# Mutating a minibinder against a bacterial endonuclease

The target is a bacterial endonuclease, or possibly one domain of it: MFHVYILESLKDKSQYVGFTQNLDLRLNYHNNKKVKSTKSKTPWKIIYTEKFDTRIEARSKEKYLKSATGRKFRKNLFRNSGD

The starting design is a 94-residue minibinder: PKEEVKSEALKAFVKGDELAEYAETAEEIERIAREISGLILSALERLSESRELMAEVKELLKTVKSSSADPEKKREKFLDVKDKADLLIKKRLQ

The target site is rich in positive charge, including R26, K36, R55, R59 and K63, with nonpolar surface at F2, F19, Y29, V35 and I56. The binder faces it with helices 1 and 4 and the loop after helix 1.

Every structure and binding effect here comes from computed models of the complex, with nothing measured. Each candidate adds mutations to the incumbent, the best binder so far.

## F13E, D17Y, L79D, D83Q

Helix 1 takes F to E at position 13 and D to Y at 17, both beside target R55. Helix 4 takes L to D at 79 and D to Q at 83, both against target R59. Predicted affinity is far lower, with no reliable pose. Losing both aspartates' salt bridges is a likely cause.

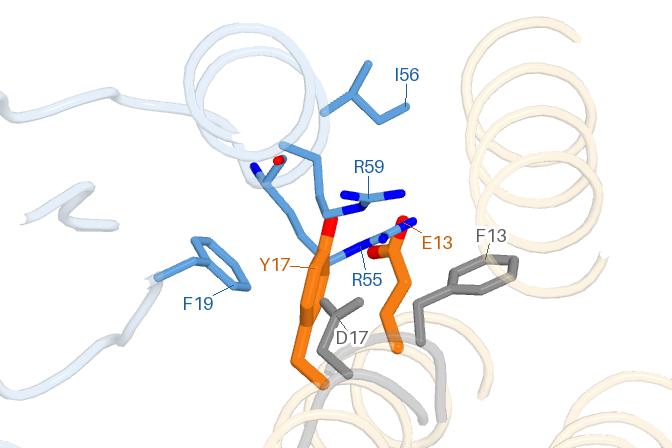
D17Y and F13E on the incumbent's pose near F19, R55 and R59, with old side chains gray, new ones orange and target residues blue. These views use one predicted model apiece and draw its polar contacts as dashes; the description keeps to bonds found in a majority of the models.

## V14H, L79E, L87W

V to H at position 14, L to E at 79 and L to W at 87 replace residues resting on target F2, R59 and I56, respectively. The calculation disfavors the set and cannot place it confidently. These spots may prefer aliphatic side chains.

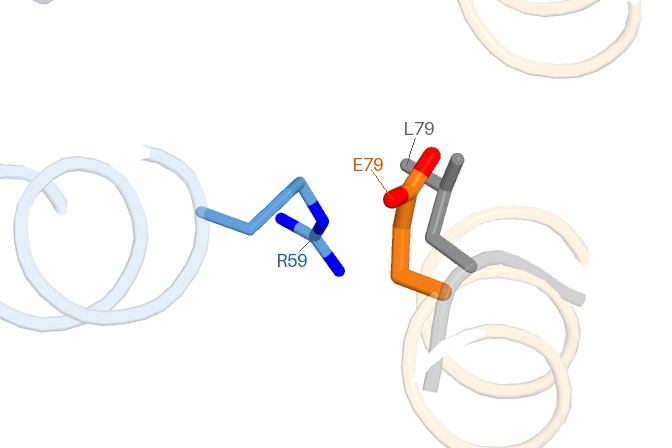
L79E beside target R59, on the incumbent's pose.

## E21L, K74E, L79Q, V81Y

E to L at position 21 removes a partner of target Y16 and R26, while L to Q at 79 alters the contact with R59. K to E at 74 and V to Y at 81 involve no steady contacts. The result is computed to be very unfavorable, perhaps because leucine cannot supply glutamate's hydrogen bond or salt bridge.

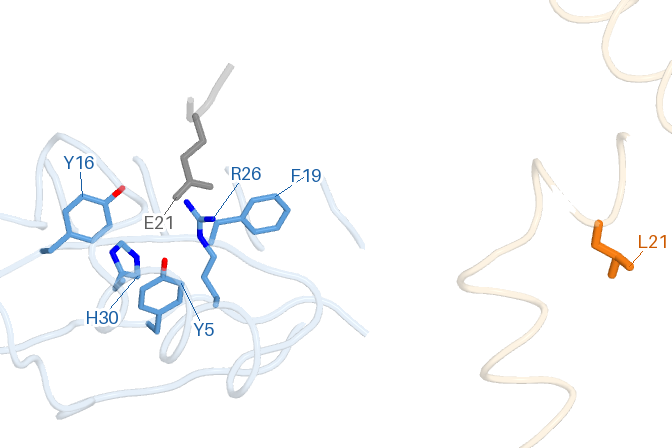
E21L overlaid near target Y16, F19 and R26.

## F13R, E24D, E76K, L79K

F to R at position 13, E to D at 24 and L to K at 79 change neighbors of target R55, K36 and R59. E to K at 76 changes a residue without a steady partner. Predicted affinity falls steeply, and no clear pose emerges. The added positive charges probably repel this basic site.

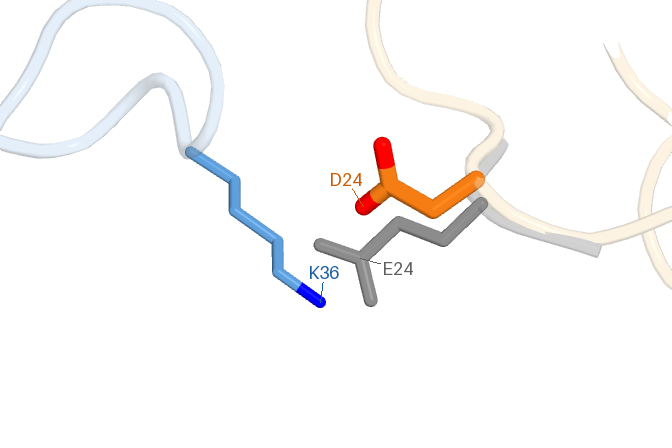
E24D overlaid beside target K36.

## E18P, Y22I, E24V

E to P at position 18, Y to I at 22 and E to V at 24 replace residues that graze target Q21, lean on Y29 and pair with K36. This is predicted to impair binding severely. Proline may distort helix 1, and valine cannot form a salt bridge.

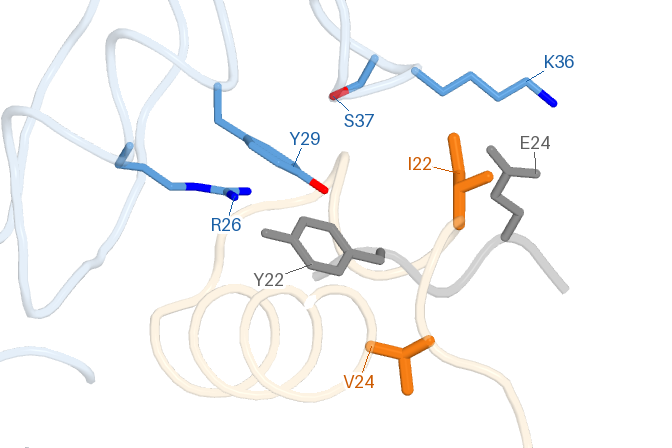
Y22I and E24V overlaid near target Y29 and K36.

## E52R, L79S, D80S

L to S at position 79 shortens a side chain lying against target R59, and D to S at 80 removes salt bridges to R59 and K63. E to R at 52 is outside the interface. The calculation strongly disfavors the trio, possibly because of lost leucine packing and reduced negative charge.

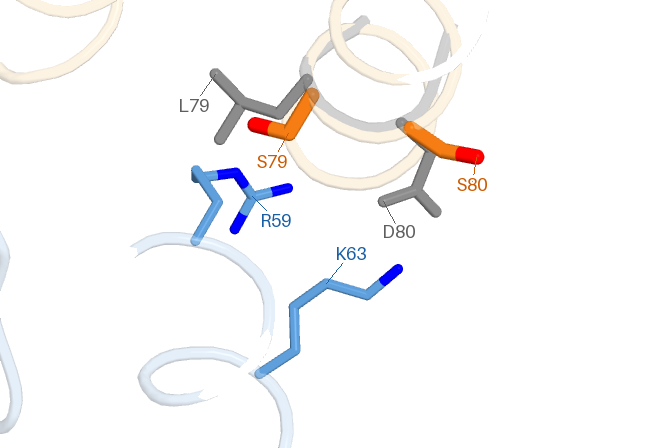
D80S and L79S overlaid near target R59 and K63.

## V14I, E18D, T63S, K82M

The mutations are V to I at position 14, against target F2; E to D at 18, grazing Q21; T to S at 63, outside the interface; and K to M at 82, near the like-charged R55. Predicted affinity is much higher, and this becomes the incumbent.

Binder I14 now touches both F2 and Q21, D18 forms a salt bridge with R26, and M82 just brushes R55. Binder Y22 also reaches target V35. A new ion pair and relief of repulsion plausibly contribute, though neither is tested alone.

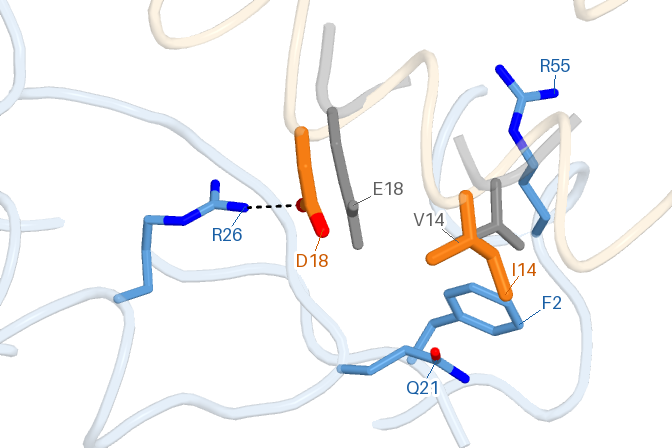
V14I and E18D with target F2, Q21 and R26.

## I14V, K65E, D83E, L87R

I to V at position 14 trims the residue on target F2 and Q21, while K to E at 65 involves no steady contact. D to E at 83 lengthens an acid bridging target R55, R59 and K63, and L to R at 87 puts charge beside I56. The set is computed to be highly unfavorable. The salt bridges may need aspartate's shorter reach, and arginine seems ill-suited to I56.

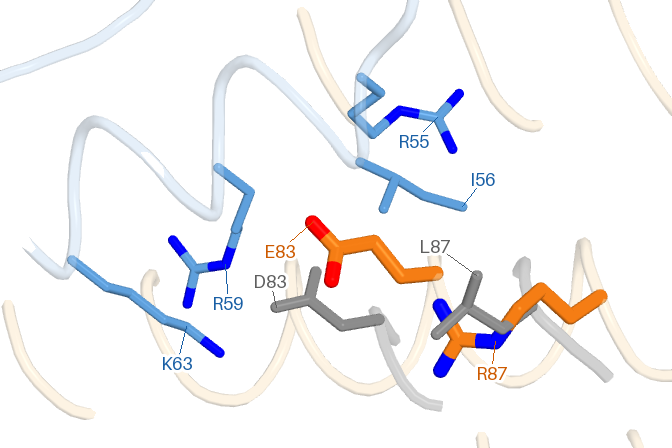
D83E and L87R with target R55, I56, R59 and K63.

## L10E, D83P, D86S

L to E at position 10, D to P at 83 and D to S at 86 all replace partners of target R55. Predicted affinity drops sharply, leaving no dependable pose. Two salt-bridging acids are gone, and proline probably disrupts helix 4.

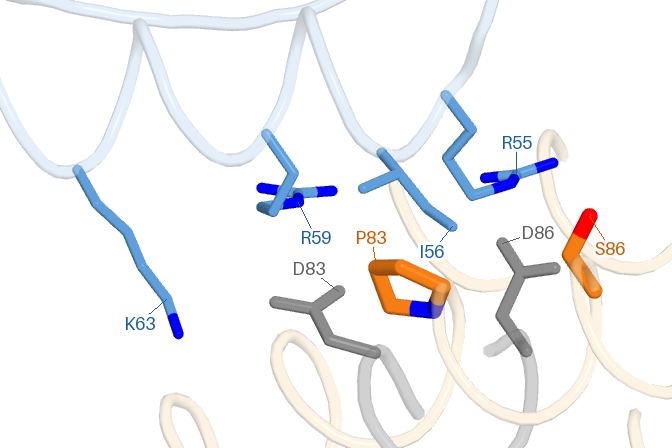
D83P and D86S with target R55, I56 and R59.

## F13M, I14V, D80S

F to M at position 13 replaces a ring against target R55, I to V at 14 shortens the partner of F2 and Q21, and D to S at 80 gives up salt bridges to R59 and K63. The combination is predicted to improve binding and is carried forward as the incumbent.

Binder V14 keeps both contacts, M13 and S80 only skim R55 and R59, and D17 stops packing against R55 while retaining its salt bridge. These contacts do not explain the gain. Two of the mutations appeared in disfavored candidates, a reminder that a group's outcome need not apply to each member.

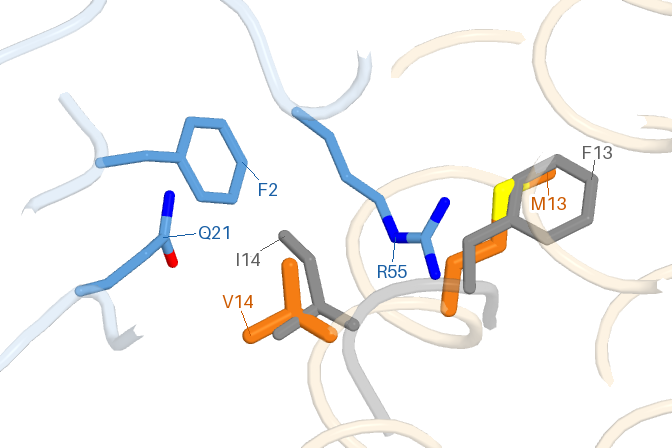
I14V and F13M with target F2, Q21 and R55.

## L10R, M13K, E76W, L79M

L to R at position 10 and M to K at 13 sit beside target R55. E to W at 76 replaces a faint contact with K66, and L to M at 79 changes the packing against R59. The candidate is heavily disfavored by the calculation, plausibly because two new cations crowd R55.

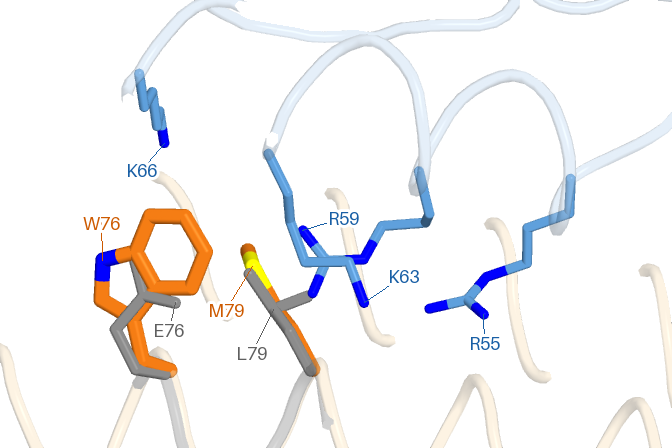
E76W and L79M overlaid near target R59 and K66.

## D17E, Y22W, E24Y, D86F

D to E at position 17 and D to F at 86 alter salt bridges to target R55. Y to W at 22 enlarges a ring touching R26, Y29 and V35, and E to Y at 24 removes an acid now paired with K39. Predicted affinity is far lower. Lost charge and added bulk could both matter.

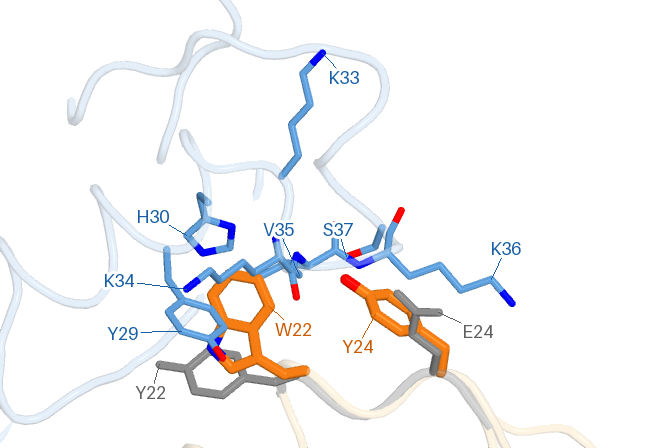
Y22W and E24Y overlaid near target Y29, V35 and K36.

## D18N, E21L, V57M, M82L

D to N at position 18 and E to L at 21 neutralize both acids paired with target R26. They come with V to M at 57, outside the interface, and M to L at 82, at the edge of R55. Together they are predicted to impair binding.

The binder shifts. Its L21 lies against F19 and R26, backbone hydrogen bonds form to target R26, Y29 and R55, and N18 merely grazes Q21. Binder Y22 loses its R26 hydrogen bond and V35 contact. The new interactions apparently cannot make up for these losses and the two salt bridges.

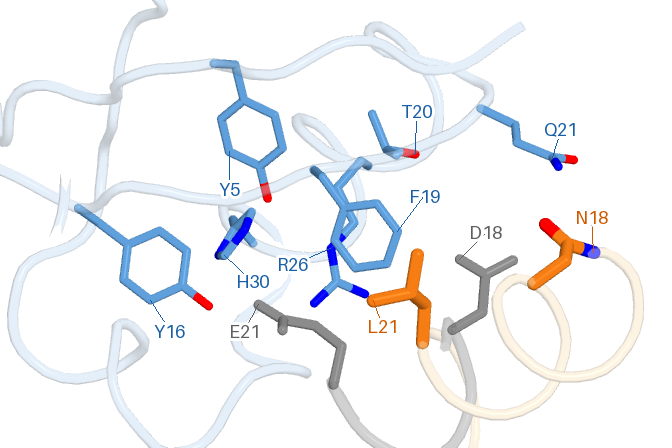
E21L and D18N with target F19, Q21 and R26.

## V14E, D17E, D18P, D86P

V to E at position 14 puts charge against target F2. D to E at 17 and D to P at both 18 and 86 replace acids paired with R55 or R26. The computed effect is very unfavorable, with no settled pose. A proline in each binding helix probably deforms the interface.

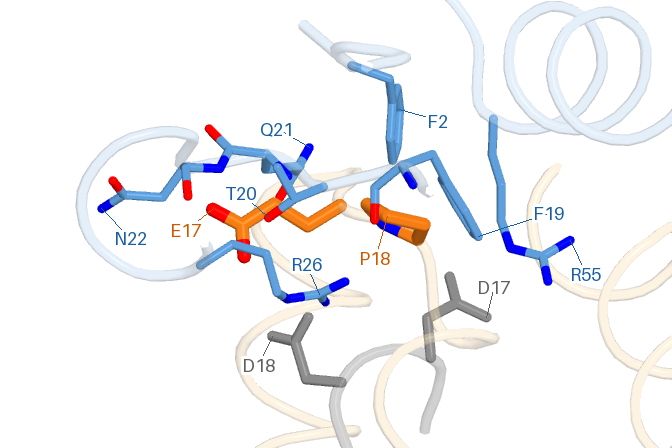
D17E and D18P overlaid near target F19, R26 and R55.

## D18T, L79V, D83P, L87Y

D to T at position 18 and D to P at 83 remove salt bridges to target R26, R55, R59 and K63. L to V at 79 and L to Y at 87 reshape contacts with R59 and I56. Predicted affinity plunges, likely reflecting lost ion pairs and a strained helix.

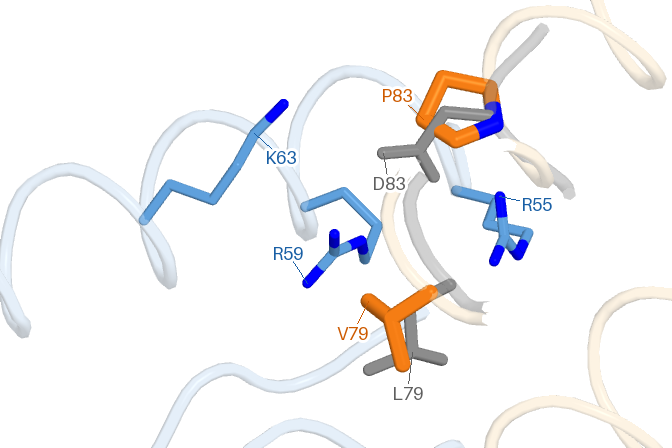
D83P and L79V overlaid near target R55, R59 and K63.

## V14I, D17S, L87H, K90L

V to I at position 14 enlarges the residue on target F2, and D to S at 17 removes a salt bridge to R55. L to H at 87 and K to L at 90 change neighbors of I56. The calculation strongly disfavors this set. An earlier incumbent carried I14, so suspicion falls more on the other mutations.

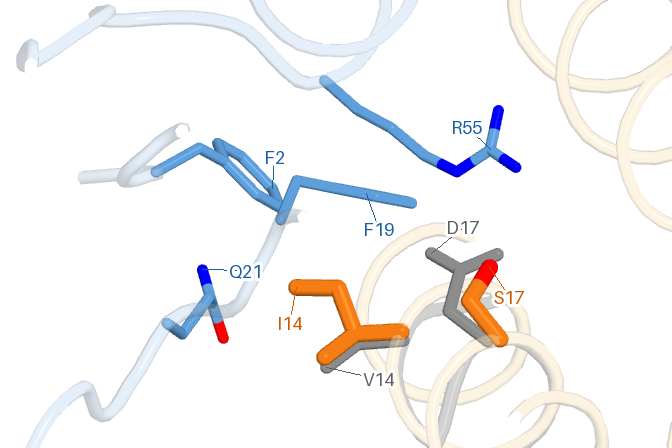
V14I and D17S overlaid near target F2, F19 and R55.

## M13E, E21M, Y22F, L79Y

E to M at position 21 and Y to F at 22 remove groups that hydrogen-bond to target Y16 and R26. M to E at 13 and L to Y at 79 lie by R55 and R59. This is predicted to impair binding greatly, perhaps by dismantling the polar network around R26.

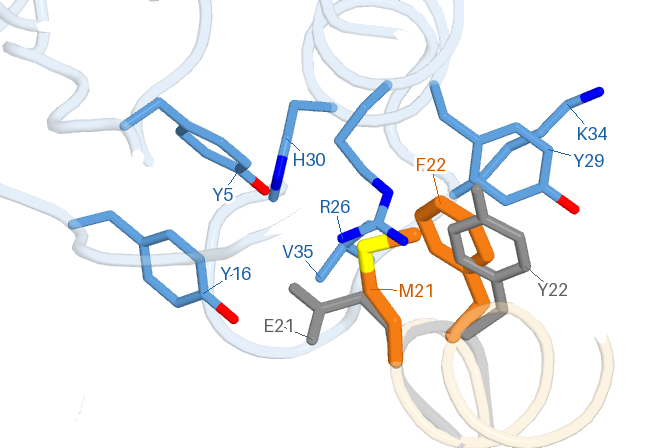
E21M and Y22F overlaid near target Y16, R26 and Y29.

## E21R, E24Q, E76D, D83E

E to R at position 21 reverses a charge facing target R26, and E to Q at 24 neutralizes the partner of K39. E to D at 76 and D to E at 83 resize acids near K66 and R59. Predicted affinity is much lower, and the pose is uncertain. Repulsion from R26 is one likely contributor.

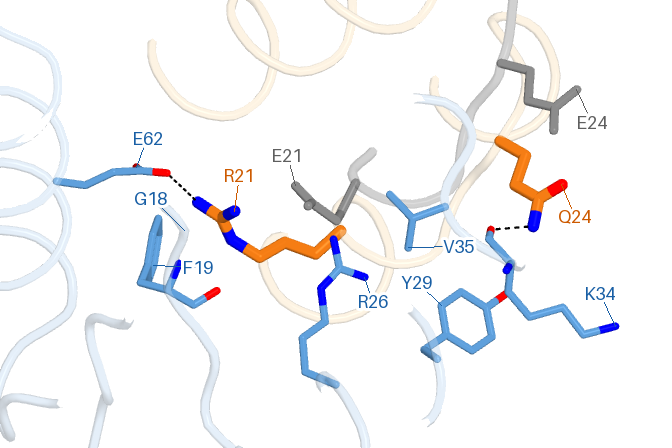
E21R and E24Q with target R26, Y29 and V35.

## The resulting design

The best design overall is the tenth candidate: PKEEVKSEALKAMVKGDDLAEYAETAEEIERIAREISGLILSALERLSESRELMAEVKELLKSVKSSSADPEKKREKFLSVMDKADLLIKKRLQ

It carries F13M, E18D, T63S, D80S and K82M, with position 14 back at valine. Its interface is confidently modelled, and its predicted affinity is far above that of the starting design.

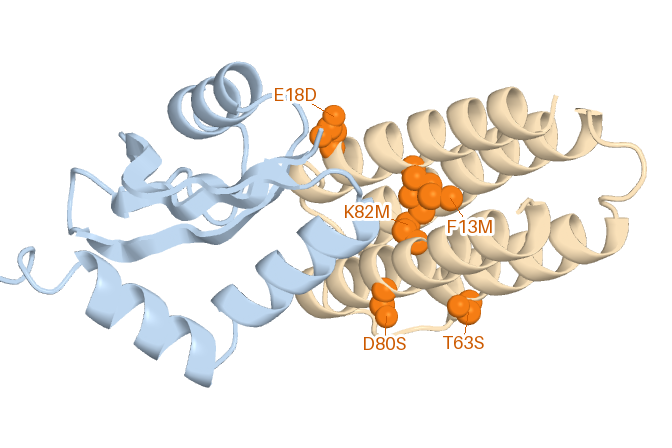
The final complex, with the target pale blue, the binder pale orange and the changed side chains as orange spheres.

## What this target wants

The predictions favor well-placed acids. Binder D17, D83 and D86 surround target R55, with D83 also reaching R59 and K63. Binder D18 and E21 pair with target R26, and E24 with K39. Not every salt bridge is needed, since the best design has serine at 80.

Around these charges, the models favor aliphatic side chains: binder L10 against target R55, V14 against F2, L79 against R59 and L87 against I56. Tyrosine at 22 offers both a ring for target Y29 and V35 and a hydrogen bond for R26, while uncharged methionine suits 13 and 82.

The calculations disfavor candidates that add positive charge facing the site, strip the central acids, put proline in the binding helices, or swap the contact leucines for polar or aromatic residues. Because the mutations always come in groups, each single-position preference remains an inference.